The target is a bacterial PTS sugar transporter subunit IIA.

Target sequence: MRIADHISSKTIKIGLTGKTKDEILKEMVEVLSNSGNIKDPNRIYEAVVERERLCSTGFEHGVAIPHPRQGQPDIVENLTIAFGSSKNGVDFEALDEEPVYIFFMLAAPNDQEHLRALARLSRMLKKEEFREELNKAKTPDDVLKLISKREEELS

Starting binder sequence: MSKRERRREAKRRLQKAYFEILEFLDSDGPSEETRQKVKKKYEKFKKVAPDLPSAVELAEELESYLQ

Predicted structure:
Amino acid sequence: MRIADHISSKTIKIGLTGKTKDEILKEMVEVLSNSGNIKDPNRIYEAVVERERLCSTGFEHGVAIPHPRQGQPDIVENLTIAFGSSKNGVDFEALDEEPVYIFFMLAAPNDQEHLRALARLSRMLKKEEFREELNKAKTPDDVLKLISKREEELS
Amino acid sequence: MSKRERRREAKRRLQKAYFEILEFLDSDGPSEETRQKVKKKYEKFKKVAPDLPSAVELAEELESYLQ
Repeated sequence: MRIADHISSKTIKIGLTGKTKDEILKEMVEVLSNSGNIKDPNRIYEAVVERERLCSTGFEHGVAIPHPRQGQPDIVENLTIAFGSSKNGVDFEALDEEPVYIFFMLAAPNDQEHLRALARLSRMLKKEEFREELNKAKTPDDVLKLISKREEELS
Repeated sequence: MSKRERRREAKRRLQKAYFEILEFLDSDGPSEETRQKVKKKYEKFKKVAPDLPSAVELAEELESYLQ
């Protein structure tokens, strides 16, 4: 399973406009839904909000990975990943109490793909250079190339 | 520390352990030693943050994939 196979320019938004955590979650669900893989965006939003309520998916160093707790077999056709960047950052209740600028949202049709994708993204985002390059990305193609390169480094 | 401050610190530690467990799940063939370290960290957080049951429940779901 490769992250690069489940994200496309349709699910990449450079310049998120949300100013609050909830606005960002709504905006990222919209970006994710551009894939055509989401049968019920409102139900994905509700599942993501419920997961965030348990504890924030905000990492240290300005990144977050909002996601449902589990695979969503009835409303997700295929593993789908969205990327969004926020120029000014958003208070996302992150672990280090700093703003979050980089968001990956995922939704999967089953638990195995869900956990594998979440784990792979988390590992990719540990590298400072990758996070810095994502913050500088200007086009969806820039993001796709960065993701492919980073994932090859983990192989 | 106040009760609220202790809960915030416990929540931060649990969030960090959650992401560390995620990274373990992506590792190629983790050693038995590494598995035991992750299990020990999880059990320690369960004891330290008993009033955060939703976060403990989430950590338990992640641990099931260590089986």

All structures and binding effects described here are computed predictions, not experimental findings.

What happens when binder lysine 16 changes to methionine and aspartate 26 to tryptophan? Both lie in the first helix and have no assignable contacts, because the starting binder has no reliable placement on the target.

Result: The mutant is predicted to bind more weakly. Its placement is also uncertain, so contacts cannot explain the loss.

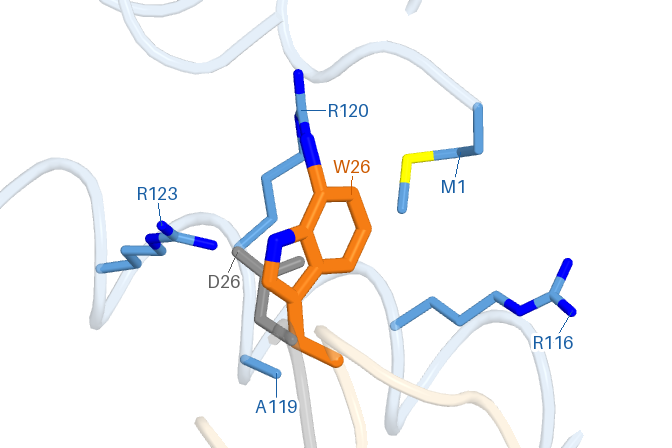
Aspartate 26 to tryptophan near target Arg116, Ala119, Arg120 and Arg123, with the old side chain gray, the new one orange and target residues blue. Throughout, dashed lines are the polar contacts of just the one model drawn; the description keeps to bonds found in a majority of the models.

What about leucine 22 to methionine in the binder's first helix, with serine 54 to proline in its third? Neither original residue has a known partner.

Result: Predicted binding is about the same, and neither substitution is kept. Met22 lies against target Leu115, Leu118 and Ala119, and Pro54 against target Leu54, but these nonpolar contacts bring no clear gain.

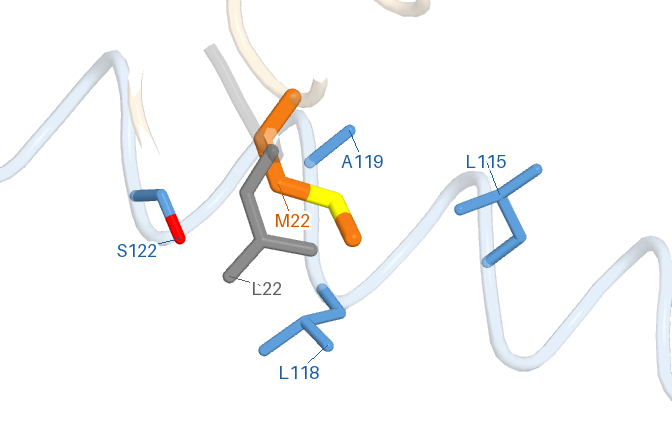
Leucine 22 to methionine, with target Leu115, Leu118, Ala119 and Ser122.

How does the starting binder respond to tyrosine 18 to leucine and leucine 58 to histidine? These positions, in the first and third helices, also lack defined contacts.

Result: The modelled interface deteriorates. The mutant has no dependable position on the target, and the blame cannot be assigned to either substitution.

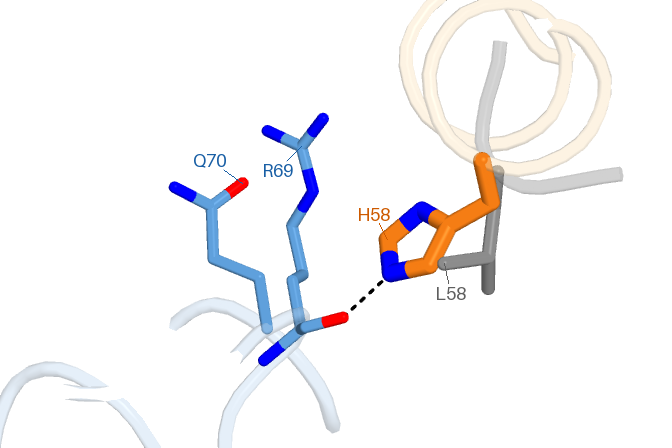
Leucine 58 to histidine near target Arg69 and Gln70, with the old binder overlaid on the new pose.

What does binder serine 54 to glutamate do alone, adding negative charge at a site with no established partner?

Result: Predicted binding is essentially unchanged and the placement remains unresolved, so the starting design stays.

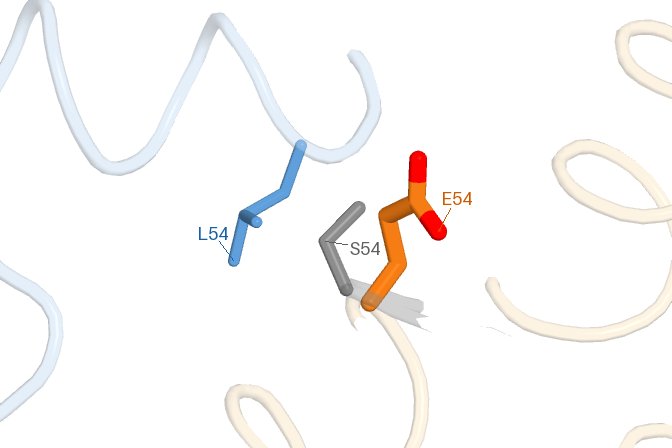
Serine 54 to glutamate, with target Leu54.

And binder lysine 11 to aspartate, which reverses a first-helix charge with no known contact?

Result: The prediction hardly moves. There is still no trustworthy pose to interpret, and the substitution is dropped.

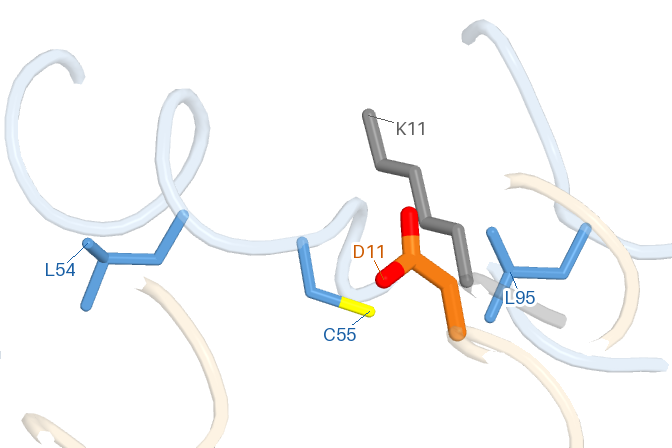
Lysine 11 to aspartate, with target Leu54, Cys55 and Leu95.

What if serine 54 to glutamate is paired with glutamate 61 to proline? Both are third-helix binder positions without defined contacts in the starting design.

Result: This mutant is predicted to bind more tightly and becomes the best design so far. It has a credible pose, with Glu54 against target Leu54 and Pro61 against target Arg69 and Gln70. Since Glu54 made no difference alone, the proline probably matters, by itself or in combination, perhaps by removing a charge or constraining the backbone.

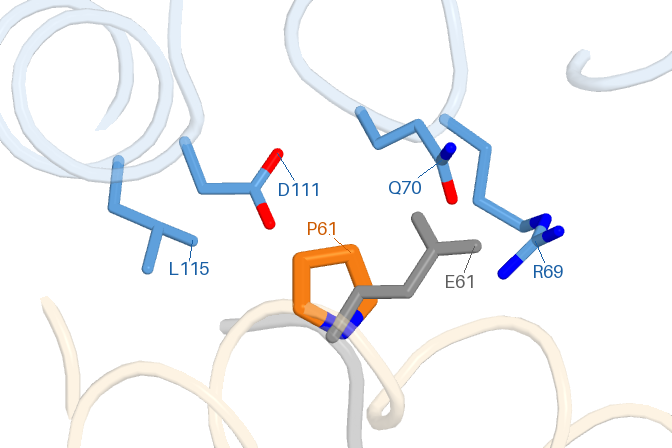
Glutamate 61 to proline near target Arg69, Gln70, Asp111 and Leu115, with the old binder overlaid on the new pose.

Starting from that design, what follows from lysine 16 to phenylalanine and leucine 58 to glutamate? Binder Lys16 grazes target Phe59, while Leu58 rests against target Arg51.

Result: Predicted binding is much weaker, and the pose becomes uncertain again. A charge may be unwelcome in place of the nonpolar Leu58, although Phe16 could share responsibility.

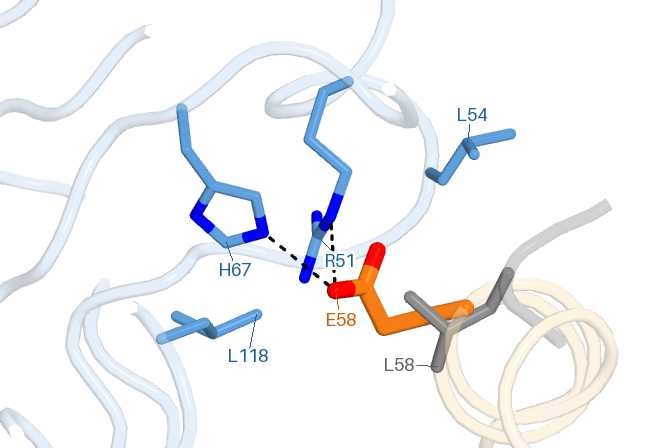
Leucine 58 to glutamate, with target Arg51, Leu54, His67 and Leu118.

What is the effect of glutamate 23 to leucine? This first-helix binder residue touches target Arg123 and Lys126 and forms a salt bridge with the lysine.

Result: The modelled interface is about as good as before, and Glu23 stays. Leucine loses the bridge but touches target Ser122, Arg123 and Lys126, while binder Tyr18 gains a hydrogen bond to target His67. The new contacts may offset the lost charge pair.

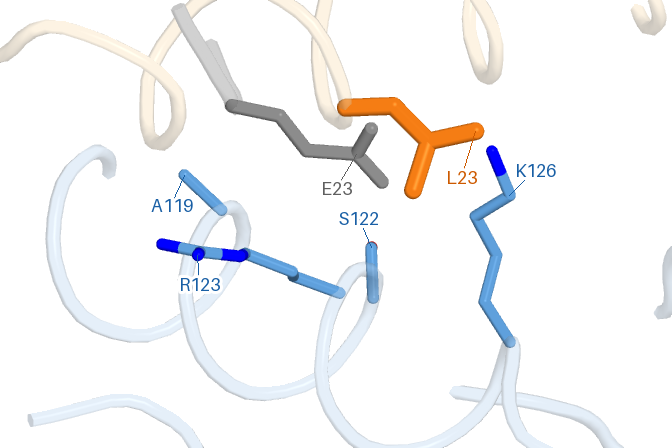
Glutamate 23 to leucine, with target Ala119, Ser122, Arg123 and Lys126.

How does glutamate 60 to phenylalanine fare, given that this third-helix binder glutamate makes a salt bridge with target Arg69?

Result: The modelled interface improves greatly, and Phe60 is carried forward. Its ring lies against target Gln70, and binder Glu57 takes over the bridge to Arg69. Binder Gln15 also gains a hydrogen bond to target Arg51, and Pro61 meets target His114. The likely benefit is a broad surface against the target loop, added without leaving Arg69 unpaired.

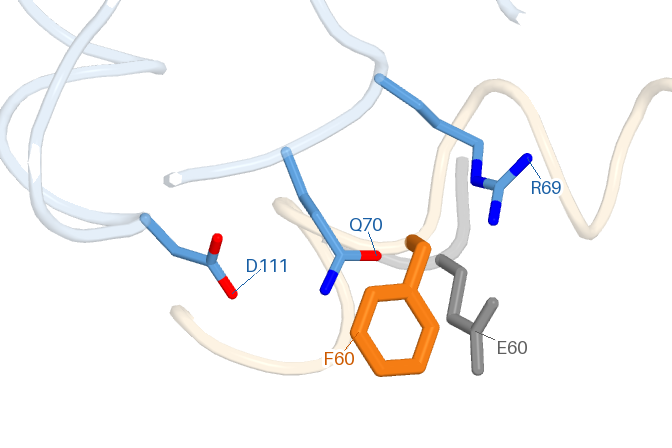
Glutamate 60 to phenylalanine, with target Arg69, Gln70 and Asp111.

What comes of shortening binder glutamate 23 to aspartate? Glu23 now hydrogen-bonds to target Ser122, touches Arg123 and forms a salt bridge with Lys126.

Result: The mutant is predicted to bind more weakly and is set aside. Asp23 forms bridges with both Arg123 and Lys126 but loses Ser122. Shorter reach may be a cost in this particular pose, despite the extra charge pair.

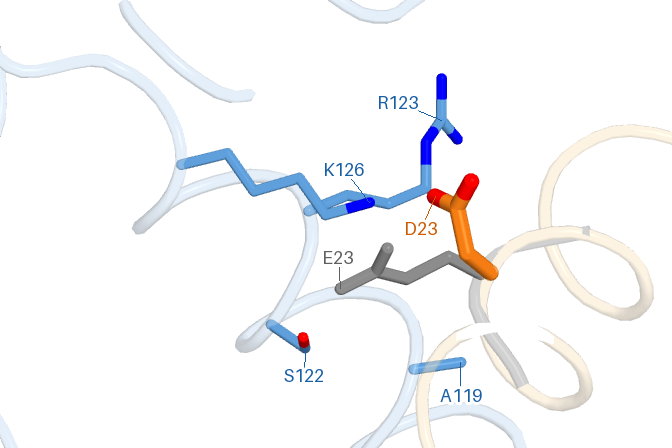
Glutamate 23 to aspartate, with target Ala119, Ser122, Arg123 and Lys126.

What about glutamine 15 to leucine in the binder's first helix? Gln15 hydrogen-bonds to target Arg51 and the backbone of Ser56, and touches Cys55 and Leu95.

Result: Predicted binding is stronger, making this the best design so far. The binder shifts, and Leu15 settles against target Phe59 and Leu95. Binder Phe19 reaches Phe59 too, Leu25 meets target Leu115, and Arg4 pairs with target Glu97, though Arg8 and Arg12 lose contacts. Covering this hydrophobic patch seems to be worth more than the glutamine's hydrogen bonds.

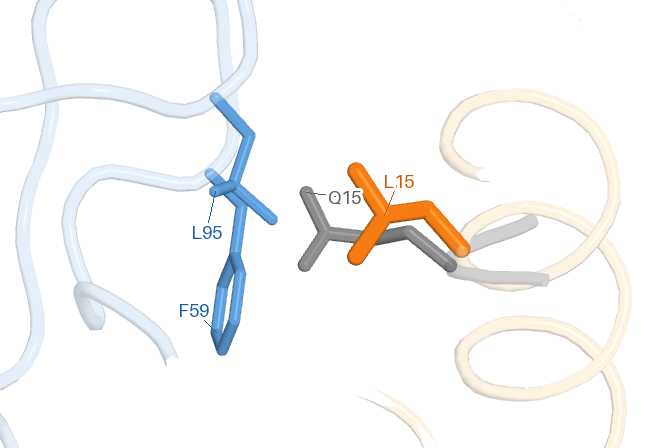
Glutamine 15 to leucine near target Phe59 and Leu95, with the old binder overlaid on the new pose.

What happens with binder glutamate 57 to serine? The glutamate lies against target Arg51 and Cys55 and forms the salt bridge with Arg69.

Result: Predicted binding changes little, and Glu57 is retained. Serine only brushes target Leu54 and Arg69. As the binder shifts, its Arg8 gains contacts with target Leu95 and Glu97, which may compensate for the missing bridge and for contacts lost by binder Phe19, Leu25 and Glu54.

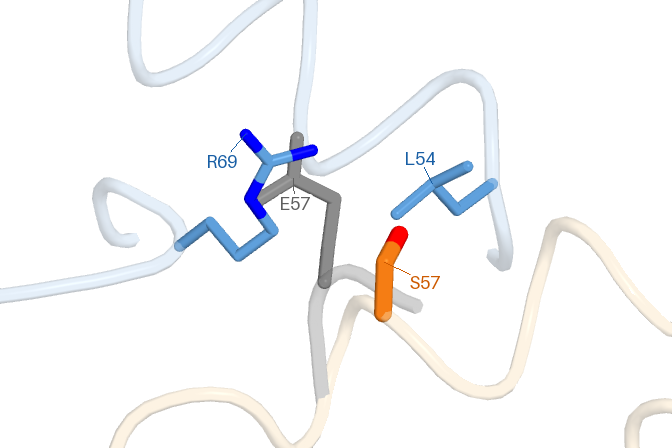
Glutamate 57 to serine near target Leu54 and Arg69, with the old binder overlaid on the new pose.

What if binder position 60 is changed back, phenylalanine 60 to glutamate? The ring currently rests on target Arg69 and Gln70.

Result: The modelled interface deteriorates sharply, so Phe60 stays. Glutamate restores its bridge to Arg69 but loses Gln70, and the pose shifts, separating binder Arg4 from target Glu97 and Leu25 from target Leu115. This supports the inference that the ring serves this site better than a complementary charge.

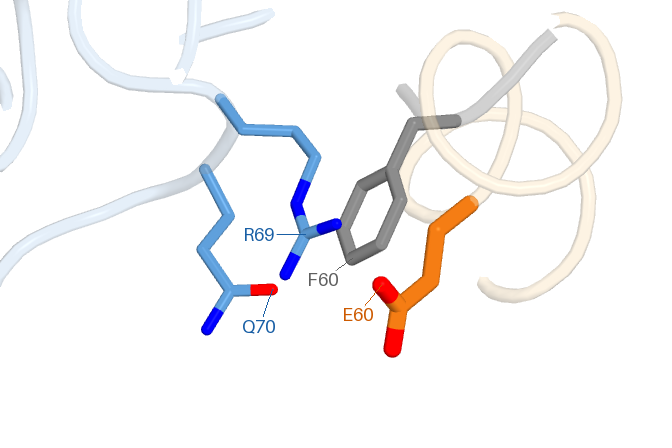
Phenylalanine 60 to glutamate, with target Arg69 and Gln70.

How do proline 30 to methionine and phenylalanine 60 to leucine act together? Pro30, in the loop after the binder's first helix, touches target Arg116, and Phe60 touches target Arg69 and Gln70.

Result: Predicted binding is far weaker, and both are discarded. In a shifted pose, Met30 meets target Gln112 instead, and Leu60 keeps only Arg69. Leucine may be too small to replace the ring, but losing the rigid loop proline could matter as well.

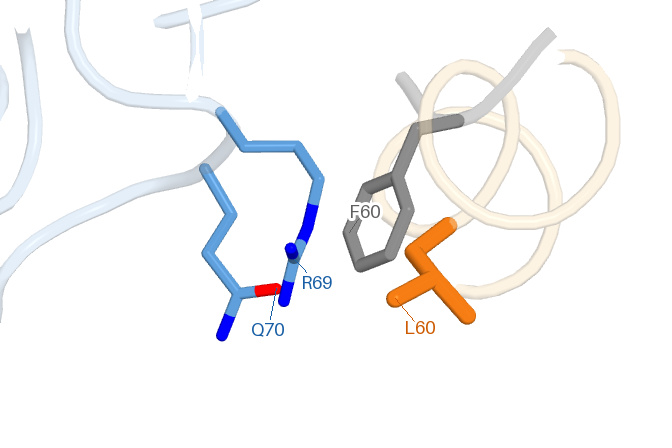
Phenylalanine 60 to leucine, with target Arg69 and Gln70.

What about aspartate 26 to tyrosine with leucine 58 to glutamine? Binder Asp26 touches target Ala119 and forms salt bridges with Arg120 and Arg123, while Leu58 lies against target Cys55 and Phe59.

Result: The mutant is predicted to bind much more weakly, has no reliable placement and is not kept. Removing a double salt bridge and making a hydrophobic contact polar are both plausible causes, and their effects cannot be separated.

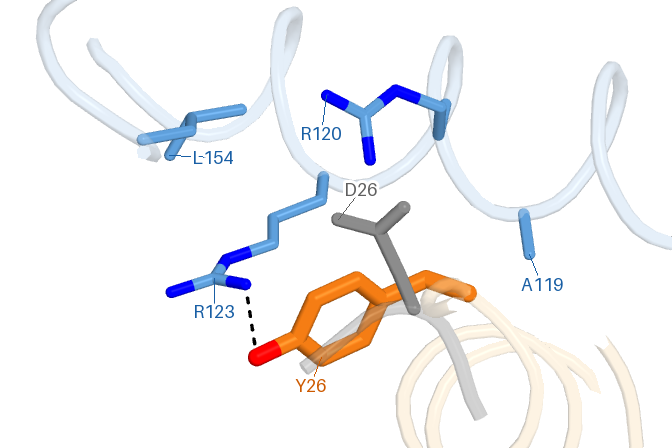
Aspartate 26 to tyrosine, with target Ala119, Arg120, Arg123 and Leu154.

What does binder leucine 58 to valine do by itself, placing a shorter nonpolar side chain where leucine meets target Cys55 and Phe59?

Result: Predicted binding weakens, so Leu58 remains. The pose shifts, Val58 touches target Arg51 and Leu54 instead, and binder Arg4 loses its bridge to target Glu97. Leucine's reach and shape appear to matter along with its hydrophobicity, consistent with the losses in the paired mutants carrying histidine, glutamate or glutamine here.

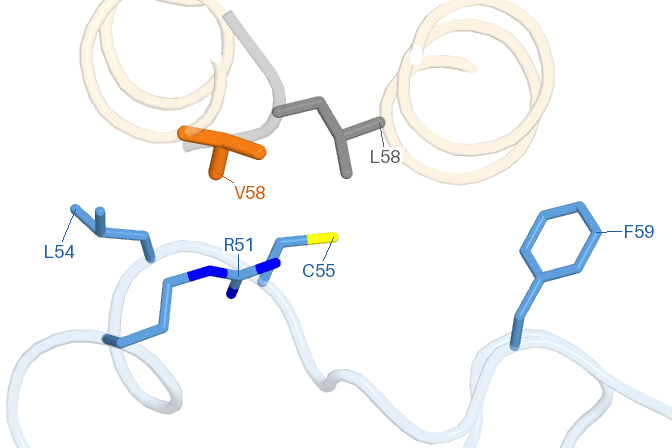
Leucine 58 to valine, with target Arg51, Leu54, Cys55 and Phe59.

What follows from leucine 25 to valine and serine 27 to arginine, near the end of the binder's first helix? Leu25 contacts target Leu115, and Ser27 only skims target Arg123.

Result: The modelled interface improves, and both substitutions join the best design so far. Val25 touches target Leu115, Arg116 and Ala119, and its backbone hydrogen-bonds to Arg116. The backbone of binder Tyr65 also gains a hydrogen bond to target Gln112. Arg27 lies against Arg123 despite their like charges. The smaller valine may let the helices sit closer, but neither substitution is tested alone.

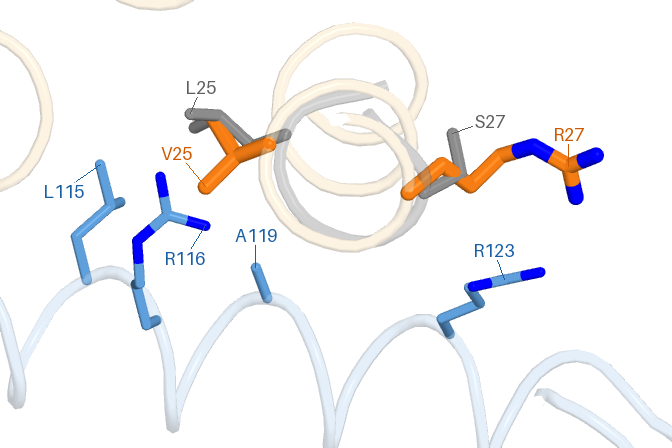
Leucine 25 to valine and serine 27 to arginine, with target Leu115, Arg116, Ala119 and Arg123.

How does this design respond to glutamate 23 to aspartate together with phenylalanine 24 to isoleucine? Binder Glu23 now has just its salt bridge with target Lys126, and Phe24 makes no consistent target contact.

Result: The mutant is predicted to bind more tightly, and both substitutions are kept. Asp23 preserves the bridge, and Ile24 likewise has no regular target partner. Binder Leu22 gains contact with target Leu115, while Pro61 loses target Leu118. These changes do not clearly explain the gain. Asp23 was unfavorable alone earlier, so the difference may lie in Ile24 or in the altered setting, where there is no Ser122 hydrogen bond to lose.

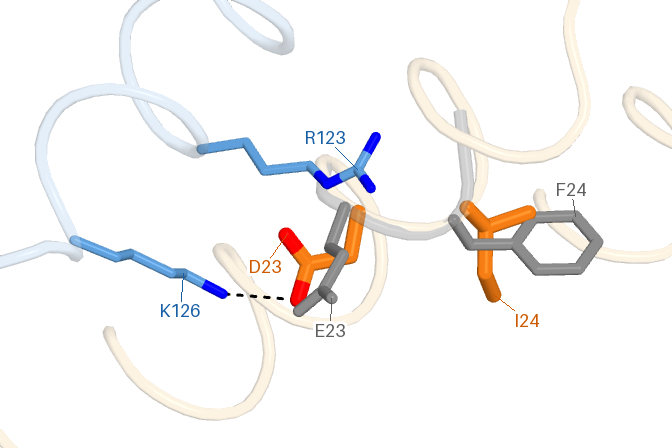
Glutamate 23 to aspartate and phenylalanine 24 to isoleucine, with target Arg123 and Lys126.

This last mutant is the best overall, with a confidently modelled interface and far stronger predicted binding than the start. It carries Leu15, Asp23, Ile24, Val25, Arg27, Glu54, Phe60 and Pro61.

Final binder sequence: MSKRERRREAKRRLLKAYFEILDIVDRDGPSEETRQKVKKKYEKFKKVAPDLPEAVELAFPLESYLQ

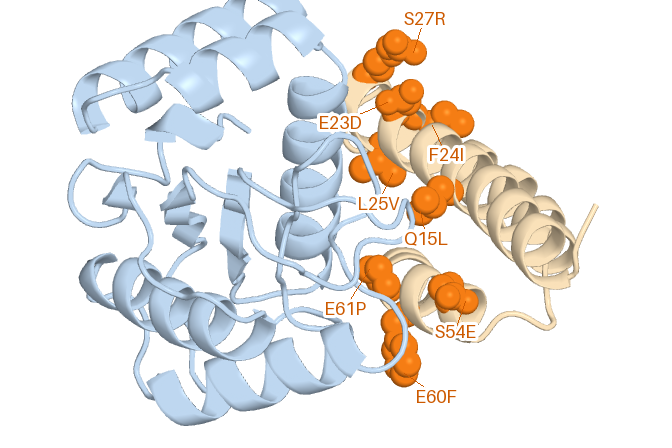
The final complex, with the target pale blue, the binder pale orange and side chains that differ from the start as orange spheres.

The predictions favor a binder whose first and third helices cover two hydrophobic patches. Binder Leu15, Tyr18, Phe19 and Leu58 gather around target Phe59, with Leu15 also reaching Leu95. Binder Leu22, Val25, Pro61, Leu62 and Tyr65 surround target Leu115. Single substitutions give the clearest support to leucine at 15 and 58, and to phenylalanine at 60 beside target Arg69 and Gln70.

Around these patches, the modelled interface pairs opposite charges: binder Asp26 with target Arg120 and Arg123, Asp23 with Lys126, Glu57 with Arg69, and Arg4 and Arg8 with Glu97. Not every pair is needed, since the charges at 23 and 57 can each be removed with little predicted effect. The predictions argue against glutamate at 60, even with its salt bridge, and against a shorter side chain at 58. With less certainty, because those substitutions come in pairs, they also disfavor polar residues at 58, bulky aromatics at 26 and leucine at 60.